Researcher: The target is a fibronectin type-III domain-containing protein from Bacilli, possibly a single domain of it: MLKLHPNAPQKPAIPTNLTGTTTVTQANLTWDDAAGATNYSIYRDGEKVGDSAIASYKDTNLTADTEYSYQVTATNESGESDKSTELKLKTSAGSGK
The starting antibody Fv, with its heavy (H:) and light (L:) chains each numbered sequentially, is: VH: DVQLQESGPGLVKPSQSLSLTCSVTGYSDDNIYIWNWIRQFPGNKLEWMGYISPKGSTEYNPSLKNRVSITRDTSKNQFFLKLNSVTAEDTARYYCTRTVNQETYWGQGTLVTVSA VL: DIVMTQSQKFMSTSVGDRVSITCKASQNIGSFLAWYQQKPGQSPKLLIYSVSNRFTGVPDRFTGSGSGTDFTLTINNMKSEDLADYFCQQTSSLPQTFGAGTKLELK

Here is the predicted structure of the unmutated complex.
């Protein structure tokens, strides 16, 4: 699936189908490739936590038994898309610390 | 520890297809990794051949001109490379790799020689 | 395709030296730059990802720096086990591409 338009005046499409799973301290995210994207930015609770050149991301060092809200954007040379719909995930309870 | 191991025939005749398997052990499959095939030619030049994404989509190096396909069997933690219509220029050491968050683990590599 | 240029094909060095290996991208690649070490008969091993982050187990004498198009791998207090080929890689745009490598040799 080709999604690169290096000379296009448009920023990329908004990423869709953001999904994920969690462990006690990690969140594992995947989404569908966004047309025109050269990379993605990952936001947790409104704050950027990372970049990815692929449609997946592993967030680490999370607190057990805690809800987090994720959104992703796609970017290219023309700019950054709007944020995706919000995905809420809750980490697993710890072993009783 | 995660381990990747390439396997397949070490010798392939020109015009035939090269088929390799990458077997992965030592991790739980969280379905968030891309799996690449990368080859290293005599003289050490590295070439990215393509990857398969967590959702099963593929991206290939245009230099391979539709000769390449990458597939997977998630039930066995195996990934496959097929390269059609090989020539002596396809002689290289072939690696499979796993990537997320720019962290990449490499297999040991397997030498494939294309010769009559 | 993004061309990754390592202008130094060979570098002569001595144990204890500070060594800097450069890599230049033909266009802005952001932070999608990795460095690999490869010894004879071995697969490449990740040293640095995202320009400056050391991979697990990599000694702190290895540091990465740079931005945009110009990147540097620095080895402080070079050791004999550091004699190897070093490659940069970009993953900003497909196809992913590698530099041609820099070989460290003893003087």
């Amino acid at each position: 699936m080709l999604k690169l338009h290096p000379n296009a005046p448009q920023k990329p499409a908004i990423p869709t189908n953001l999904t994920g799973t969690t462990t006690v301290t990690q969140a594992n995210l995947t989404w569908d490739d966004a047309a025109g994207a050269t990379n993605y930015s990952i936001y947790r609770d409104g704050e950027k936590v990372g970049d990815s050149a692929i449609a997946s991301y592993k967030d680490t060092n999370l607190t057990a038994d805690t809800e987090y809200s994720y959104q992703v954007t796609a970017t290219n040379e023309s700019g950054e898309s709007d944020k995706s719909t919000e995905l809420k995930l809750k980490t697993s309870a710890g072993s009783g610390k | 520890d995660v381990q990747l191991q390439e396997s397949g025939p070490g010798l392939v005749k020109p015009s035939q297809s090269l088929s390799l398997t990458c077997s992965v052990t030592g991790y739980s499959d969280d379905n968030i990794y891309i799996w690449n095939w990368i080859r290293q030619f005599p003289g050490n030049k590295l070439e990215w051949m393509g990857y398969i994404s967590p959702k099963g989509s593929t991206e290939y190096n245009p230099s391979l001109k539709n000769r390449v396909s990458i597939t997977r069997d998630t039930s066995k933690n195996q990934f496959f490379l097929k390269l059609n219509s090989v020539t002596a220029e396809d002689t290289a050491r072939y690696y499979c790799t796993r990537t997320v968050n720019q962290e990449t683990y490499w297999g040991q590599g397997t030498l494939v020689t294309v010769s009559a | 395709d993004i061309v990754m240029t390592q202008s130094q094909k060979f570098m002569s060095t001595s144990v204890g030296d500070r060594v800097s290996i450069t890599c230049k991208a033909s266009q802005n690649i952001g932070s999608f730059l990795a460095w690999y070490q490869q010894k004879p008969g071995q697969s490449p091993k990740l040293l640095i990802y995202s320009v400056s982050n050391r991979f697990t187990g990599v000694p702190d004498r290895f540091t990465g720096s740079g931005s945009g198009t110009d990147f540097t791998l620095t080895i402080n207090n070079m050791k004999s086990e550091d004699l190897a080929d070093y490659f940069c890689q970009q993953t900003s745009s497909l196809p992913q591409t590698f530099g041609a490598g820099t070989k460290l040799e003893l003087k």

Modeller: All structures and binding effects here are computed, and only experiments could confirm them.

Researcher: The first design combines H:I32→L and H:E59→Q. In CDR-H1, H:I32 rests against target N28, T30 and K58, with a backbone hydrogen bond to S56. In CDR-H2, H:E59 lies near the target's like-charged D33. Would you expect these replacements to loosen the hold?

Modeller: Yes, the predicted hold is far looser, and the starting design remains the baseline. No reliable pose emerges, so the contacts can't tell us which replacement is responsible.

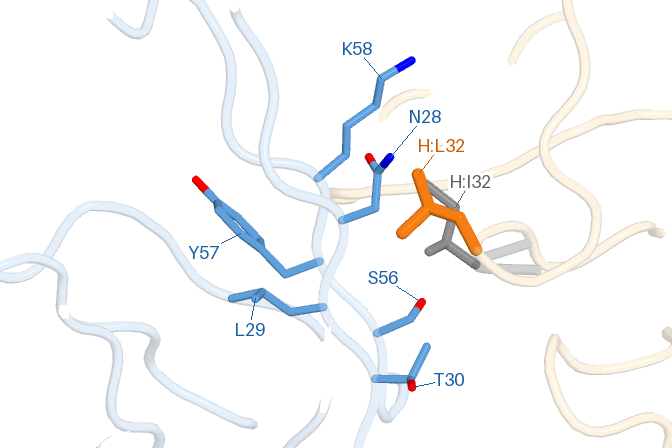
H:I32→L beside target N28, T30, S56 and K58, with the old side chain gray, the new one orange and target residues blue. Dashes in these pictures mark polar contacts in a single prediction; the text goes by what most predictions agree on, which may be fewer bonds.

Researcher: Next come L:S31→N and L:S92→N. In CDR-L1, L:S31 has no consistent target contact, while L:S92 in CDR-L3 grazes T38. Is this a predicted gain in affinity?

Modeller: Yes, computed affinity improves, and both enter the baseline. L:N92 hydrogen-bonds to target N39, and L:N31 brushes D51. Longer polar side chains may reach this polar surface better than serine does, though their contributions can't be separated.

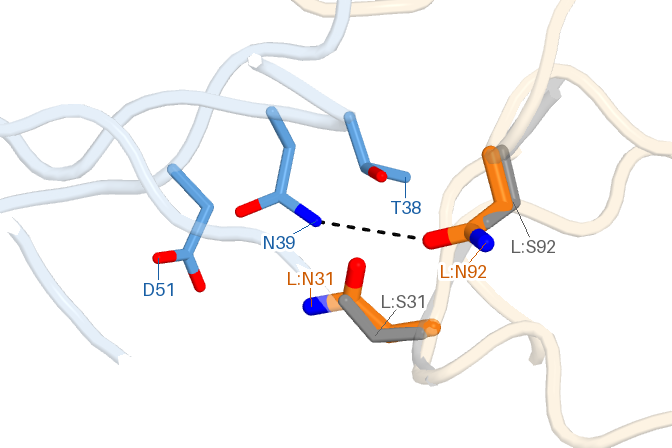
L:S31→N and L:S92→N with target T38, N39 and D51.

Researcher: H:D30, in CDR-H1, now only skims target N28. Does H:D30→I do anything to predicted binding?

Modeller: Yes, it weakens it severely in the model, so the aspartate stays. The complex has no dependable pose. Such a faint contact doesn't explain the loss; perhaps a hydrophobic residue here disturbs the loop's shape.

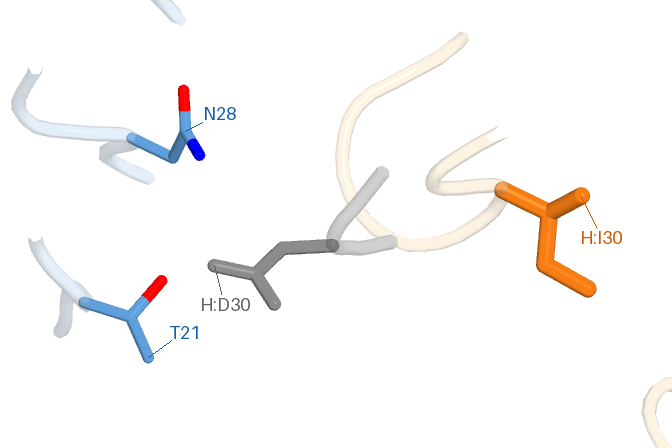
H:D30→I, laid onto the earlier design's pose, near target T21 and N28.

Researcher: H:I34 sits against target I54, and H:P54 against T30. How would you describe the impact of H:I34→F with H:P54→N?

Modeller: Strongly negative for binding, most likely, and neither is kept. There is no trustworthy pose. Phenylalanine may crowd target I54, while losing proline could relax CDR-H2.

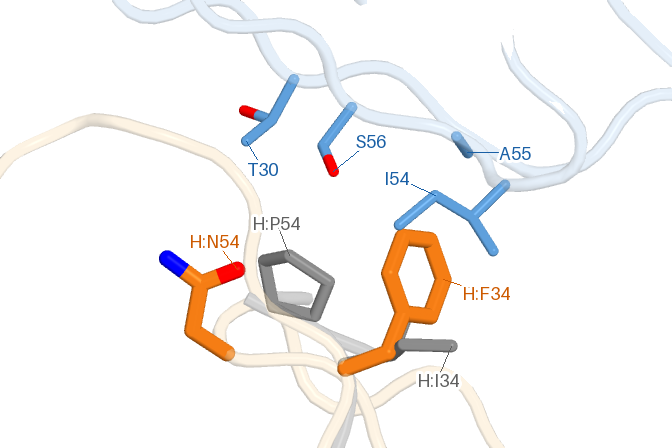
H:I34→F and H:P54→N, laid onto the earlier design's pose, with target T30, I54, A55 and S56.

Researcher: Another design pairs H:I34→H, again facing target I54, with L:F32→L. The CDR-L1 phenylalanine covers target N39, D51, S52 and A53. Would you expect a looser hold?

Modeller: Yes, much looser by prediction, so the baseline stands. Again the pose is unresolved. A polar ring may be a poor neighbour for target I54, but this pair can't assign the blame.

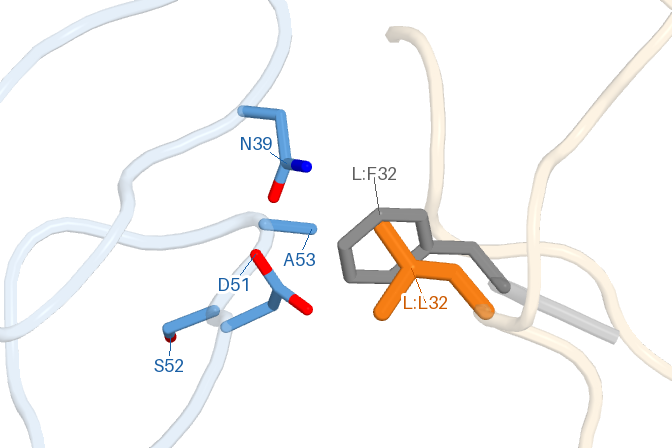
L:F32→L against target N39, D51, S52 and A53.

Researcher: Take H:I32→N with H:S57→K. H:I32 contacts target N28, T30, S56 and K58, and H:S57 in CDR-H2 hydrogen-bonds to D33. Does the model show an affinity gain?

Modeller: No, predicted affinity falls sharply, and both are dropped. With no credible pose, I can only infer that asparagine gives up useful nonpolar packing, or that lysine is too long to replace serine's short hydrogen bond.

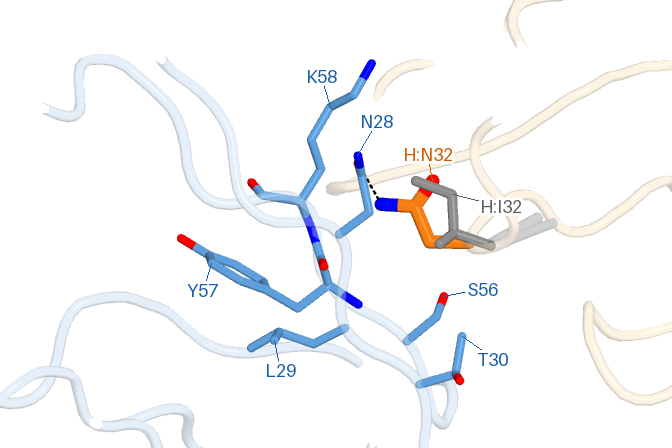
H:I32→N among target N28, T30, S56 and K58.

Researcher: H:E59 still has its negative charge close to target D33. Does H:E59→R alone change computed binding?

Modeller: Yes, it is predicted to strengthen it, and this becomes the baseline. H:R59 makes only slight contact with D33, so the benefit probably comes from exchanging repulsion for a favorable charge nearby.

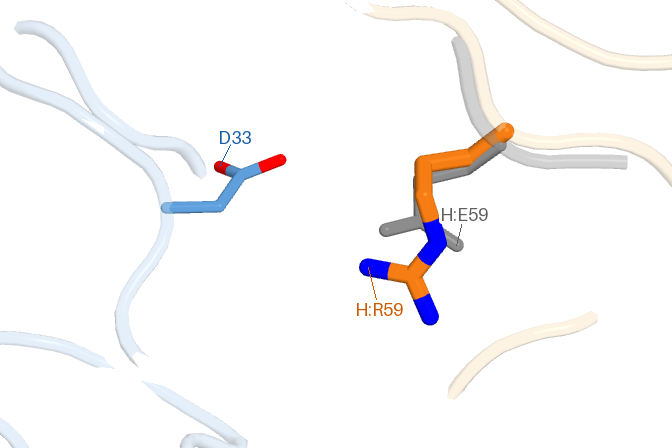
H:E59→R next to target D33.

Researcher: Now consider H:I34→A and H:K55→R. H:I34 leans on target I54. H:K55, in CDR-H2, hydrogen-bonds to T19 and the N17 backbone and lies along T30 and W31. What is the expected impact?

Modeller: Positive, most likely, and both carry forward. H:R55 keeps the lysine's contacts, adding hydrogen bonds to the side chain and backbone of T30 and a salt bridge with D32. H:A34 still meets I54, and L:N31 gains a hydrogen bond to D51. Arginine's branched tip plausibly serves several partners at once, though alanine may contribute too.

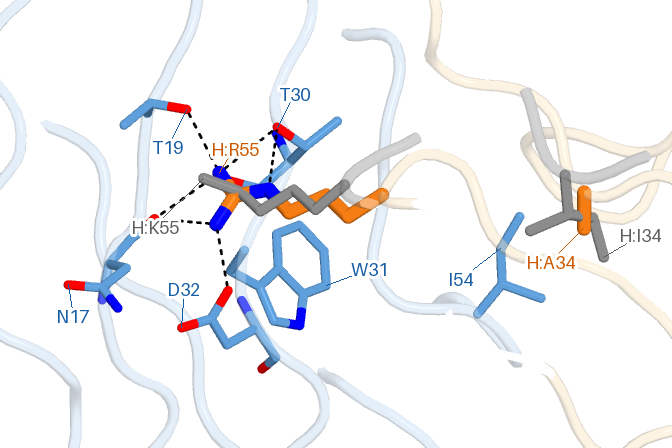
H:K55→R and H:I34→A with target N17, T19, T30, W31, D32 and I54.

Researcher: H:R55 holds that network, and H:I32 still touches target N28, T30, S56 and K58. Would you expect H:I32→F with H:R55→S to loosen the hold?

Modeller: Yes, the modelled hold loosens greatly, and the baseline is unchanged. H:F32 contacts N28, S56 and K58, but H:S55 makes no lasting contact, and H:S57 loses its hydrogen bond to D33. Losing the arginine network is the likeliest cause.

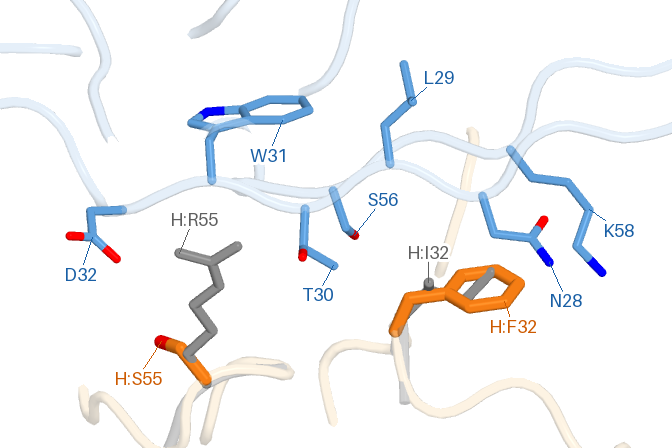
H:I32→F and H:R55→S with target N28, T30, W31, D32, S56 and K58.

Researcher: H:P54 now grazes target T30 and S56, and H:T99 in CDR-H3 grazes I54. Do H:P54→Y and H:T99→L raise predicted affinity?

Modeller: No, they lower computed affinity, and neither stays. H:Y54 settles against T30 and H:L99 against I54, so the contacts don't explain it. The original residues may matter more for loop shape.

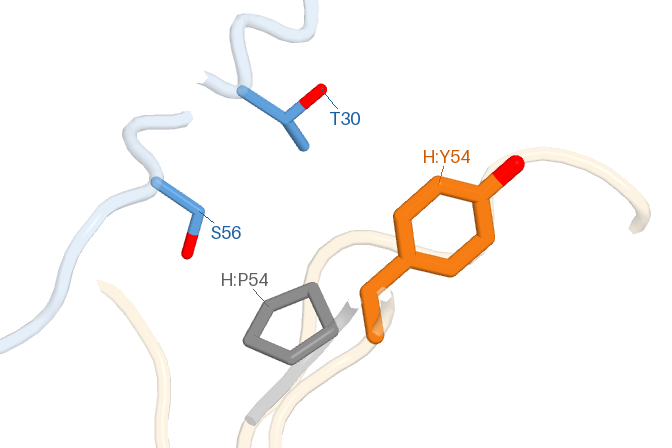
H:P54→Y near target T30 and S56.

Researcher: H:V100, in CDR-H3, lightly touches target I54, S56 and K58, while L:F32 covers N39, D51, S52 and A53. Does H:V100→D with L:F32→L do anything to modelled binding?

Modeller: Yes, predicted binding strengthens, and both join the baseline. H:D100 forms a salt bridge with K58, and L:L32 keeps all the ring's partners except A53. Elsewhere, H:I32 packs against S56, and H:S53 and H:S57 gain contacts with D33. The charge pairing is a plausible driver, though it isn't isolated. Leucine is evidently tolerated, which points to H:I34→H in its earlier pairing.

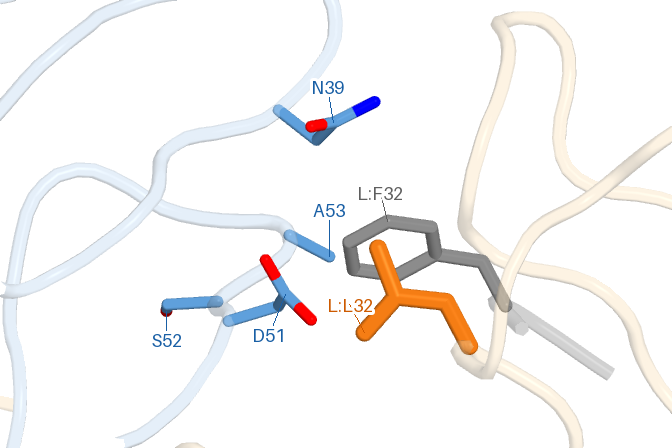
L:F32→L beside target N39, D51, S52 and A53.

Researcher: L:N92 hydrogen-bonds to target T38 and N39 through backbone, and to N39 through its side chain. How would you describe the impact of L:N92→H?

Modeller: Negligible, most likely, so the baseline keeps asparagine. L:H92 preserves the backbone bonds and loses the side-chain one, suggesting that this particular bond is dispensable.

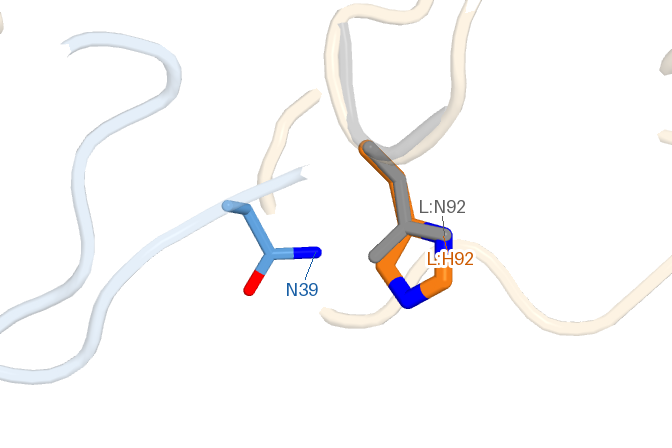
L:N92→H facing target N39.

Researcher: H:D30 skims target N28, and H:A34 meets I54. Would you expect H:D30→L with H:A34→F to loosen the hold?

Modeller: Yes, the predicted loss is large, and both are discarded. H:L30 has no stable contact, H:F34 spreads over I54, A55 and S56, and the pose shifts. H:Y51 and H:R59 gain interactions with D33, but H:I32 loses N28, T30 and its backbone bond to S56. The ring may push CDR-H1 out of place, although a hydrophobic residue at H:30 is also suspect.

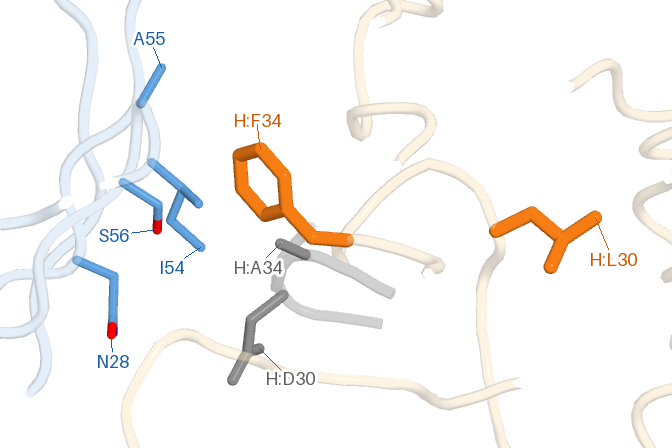
H:A34→F and H:D30→L with target N28, I54, A55 and S56.

Researcher: H:S57 touches and hydrogen-bonds to target D33. H:N101, in CDR-H3, lies against Y57 and K58 and hydrogen-bonds to the K58 backbone. Are H:S57→L and H:N101→F a computed gain in affinity?

Modeller: No, predicted affinity declines, so the baseline holds. H:L57 still touches D33, and H:F101 reaches N28, S56, Y57 and K58, but both hydrogen bonds disappear. Despite some new packing elsewhere, H:I32 loses N28, S56 and K58. The ring seems to compete for its space.

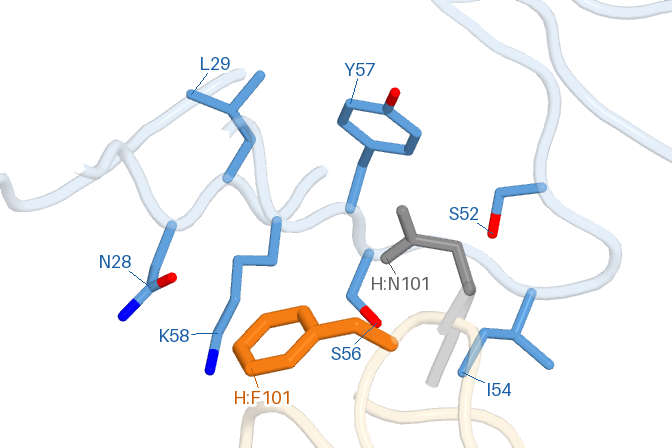
H:N101→F among target N28, S56, Y57 and K58.

Researcher: H:N31, in CDR-H1, brushes target T30, and H:N101 has those contacts with Y57 and K58. Does H:N31→L with H:N101→V alter predicted binding?

Modeller: Yes, it weakens it greatly in the model, and neither is retained. H:L31 still only brushes T30. H:V101 contacts S52 in place of Y57 and K58, and H:Q102 loses a hydrogen bond to T60. CDR-H3 probably needs the asparagine amide as an anchor, though neither design tests it alone.

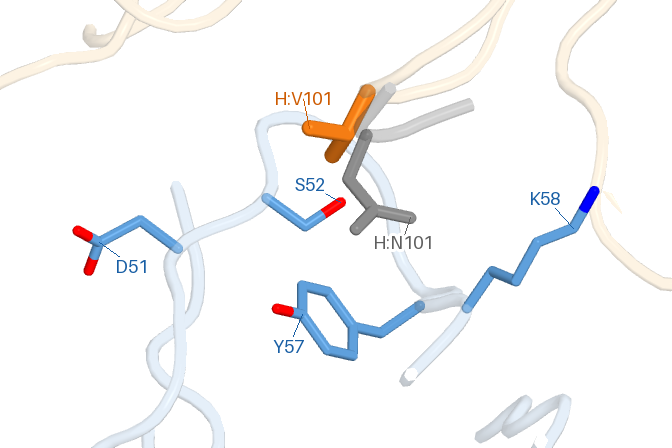
H:N101→V with target D51, S52, Y57 and K58.

Researcher: H:D100 is salt-bridged to target K58, and L:S93 in CDR-L3 grazes T38. What impact do you predict for H:D100→E with L:S93→N?

Modeller: Very negative, most likely, and the baseline stays. H:E100 keeps the salt bridge, and L:N93 just reaches T38 and E77. However, H:I32 loses packing on S56 and K58, and H:Q102 trades its bond to the K58 backbone for contacts with S52. Glutamate's extra carbon may displace these neighbours, but the light-chain replacement could share the blame.

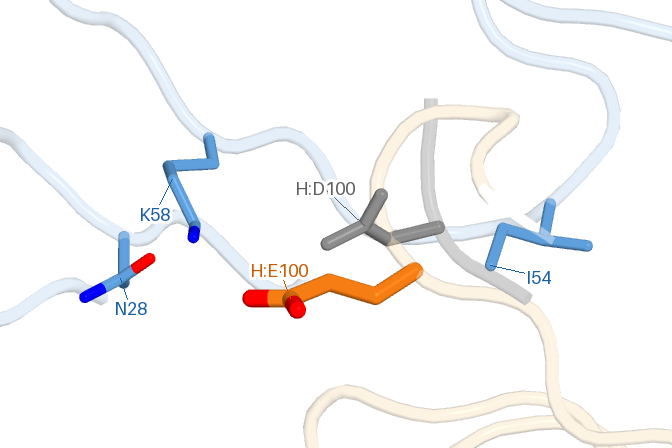
H:D100→E near target N28, I54 and K58.

Researcher: H:I32 lies against target N28, T30, S56 and K58, with its backbone bond to S56. Would you expect H:I32→F on its own to loosen the hold?

Modeller: No, the predicted hold is about the same, and isoleucine stays. H:F32 keeps those contacts and adds Y57, while H:Q102 loses its packing on K58, so the changes may cancel. This supports H:R55→S as the source of the loss in the earlier pair.

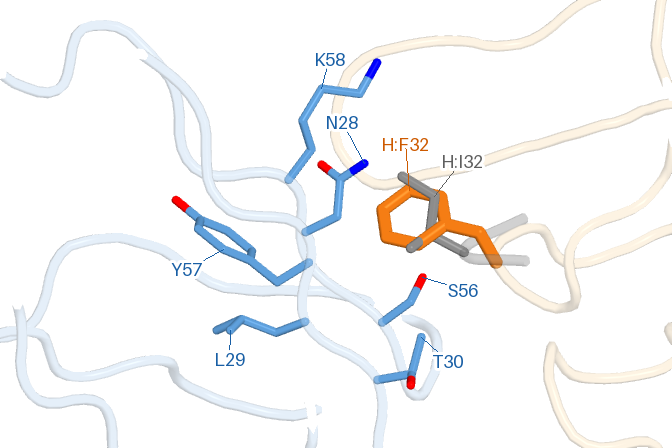
H:I32→F against target N28, T30, S56, Y57 and K58.

Researcher: Which design is best overall?

Modeller: The baseline carrying H:I34→A, H:K55→R, H:E59→R, H:V100→D, L:S31→N, L:F32→L and L:S92→N. It has a confidently modelled interface and is predicted to bind far better than the start: VH: DVQLQESGPGLVKPSQSLSLTCSVTGYSDDNIYAWNWIRQFPGNKLEWMGYISPRGSTRYNPSLKNRVSITRDTSKNQFFLKLNSVTAEDTARYYCTRTDNQETYWGQGTLVTVSA VL: DIVMTQSQKFMSTSVGDRVSITCKASQNIGNLLAWYQQKPGQSPKLLIYSVSNRFTGVPDRFTGSGSGTDFTLTINNMKSEDLADYFCQQTNSLPQTFGAGTKLELK

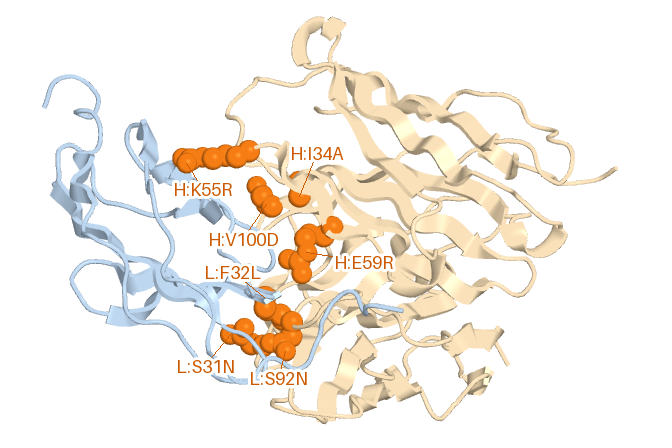
The whole final complex, with the target pale blue, the binder pale orange and side chains that differ from the start as orange spheres.

Researcher: What does this target want from a binder?

Modeller: The predictions favor matching charges at two sites. Around the target's acidic D32 and D33, they favor arginine at H:55, which also bonds to N17, T19 and T30, and arginine over glutamate at H:59. Serines at H:53 and H:57 supply hydrogen bonds to D33. Around target K58, they favor a polar, acidic CDR-H3: H:D100 and H:E103 form salt bridges, while H:N101 and H:Q102 bond to its backbone.

Between these sites, H:32 suits isoleucine or phenylalanine, packing across target N28, T30, S56 and K58. H:34 suits a small side chain beside target I54, which H:Y51 also contacts. On the light chain, L:L32 covers target N39, D51 and S52, and L:92 makes backbone bonds to T38 and N39 with either asparagine or histidine.

The predictions argue against rings at H:34, hydrophobic residues at H:30 or H:101, shortening H:R55 to serine and lengthening H:D100, although most of that evidence comes from paired replacements. Added bulk tends not to pay when it costs a hydrogen bond or displaces a neighbour.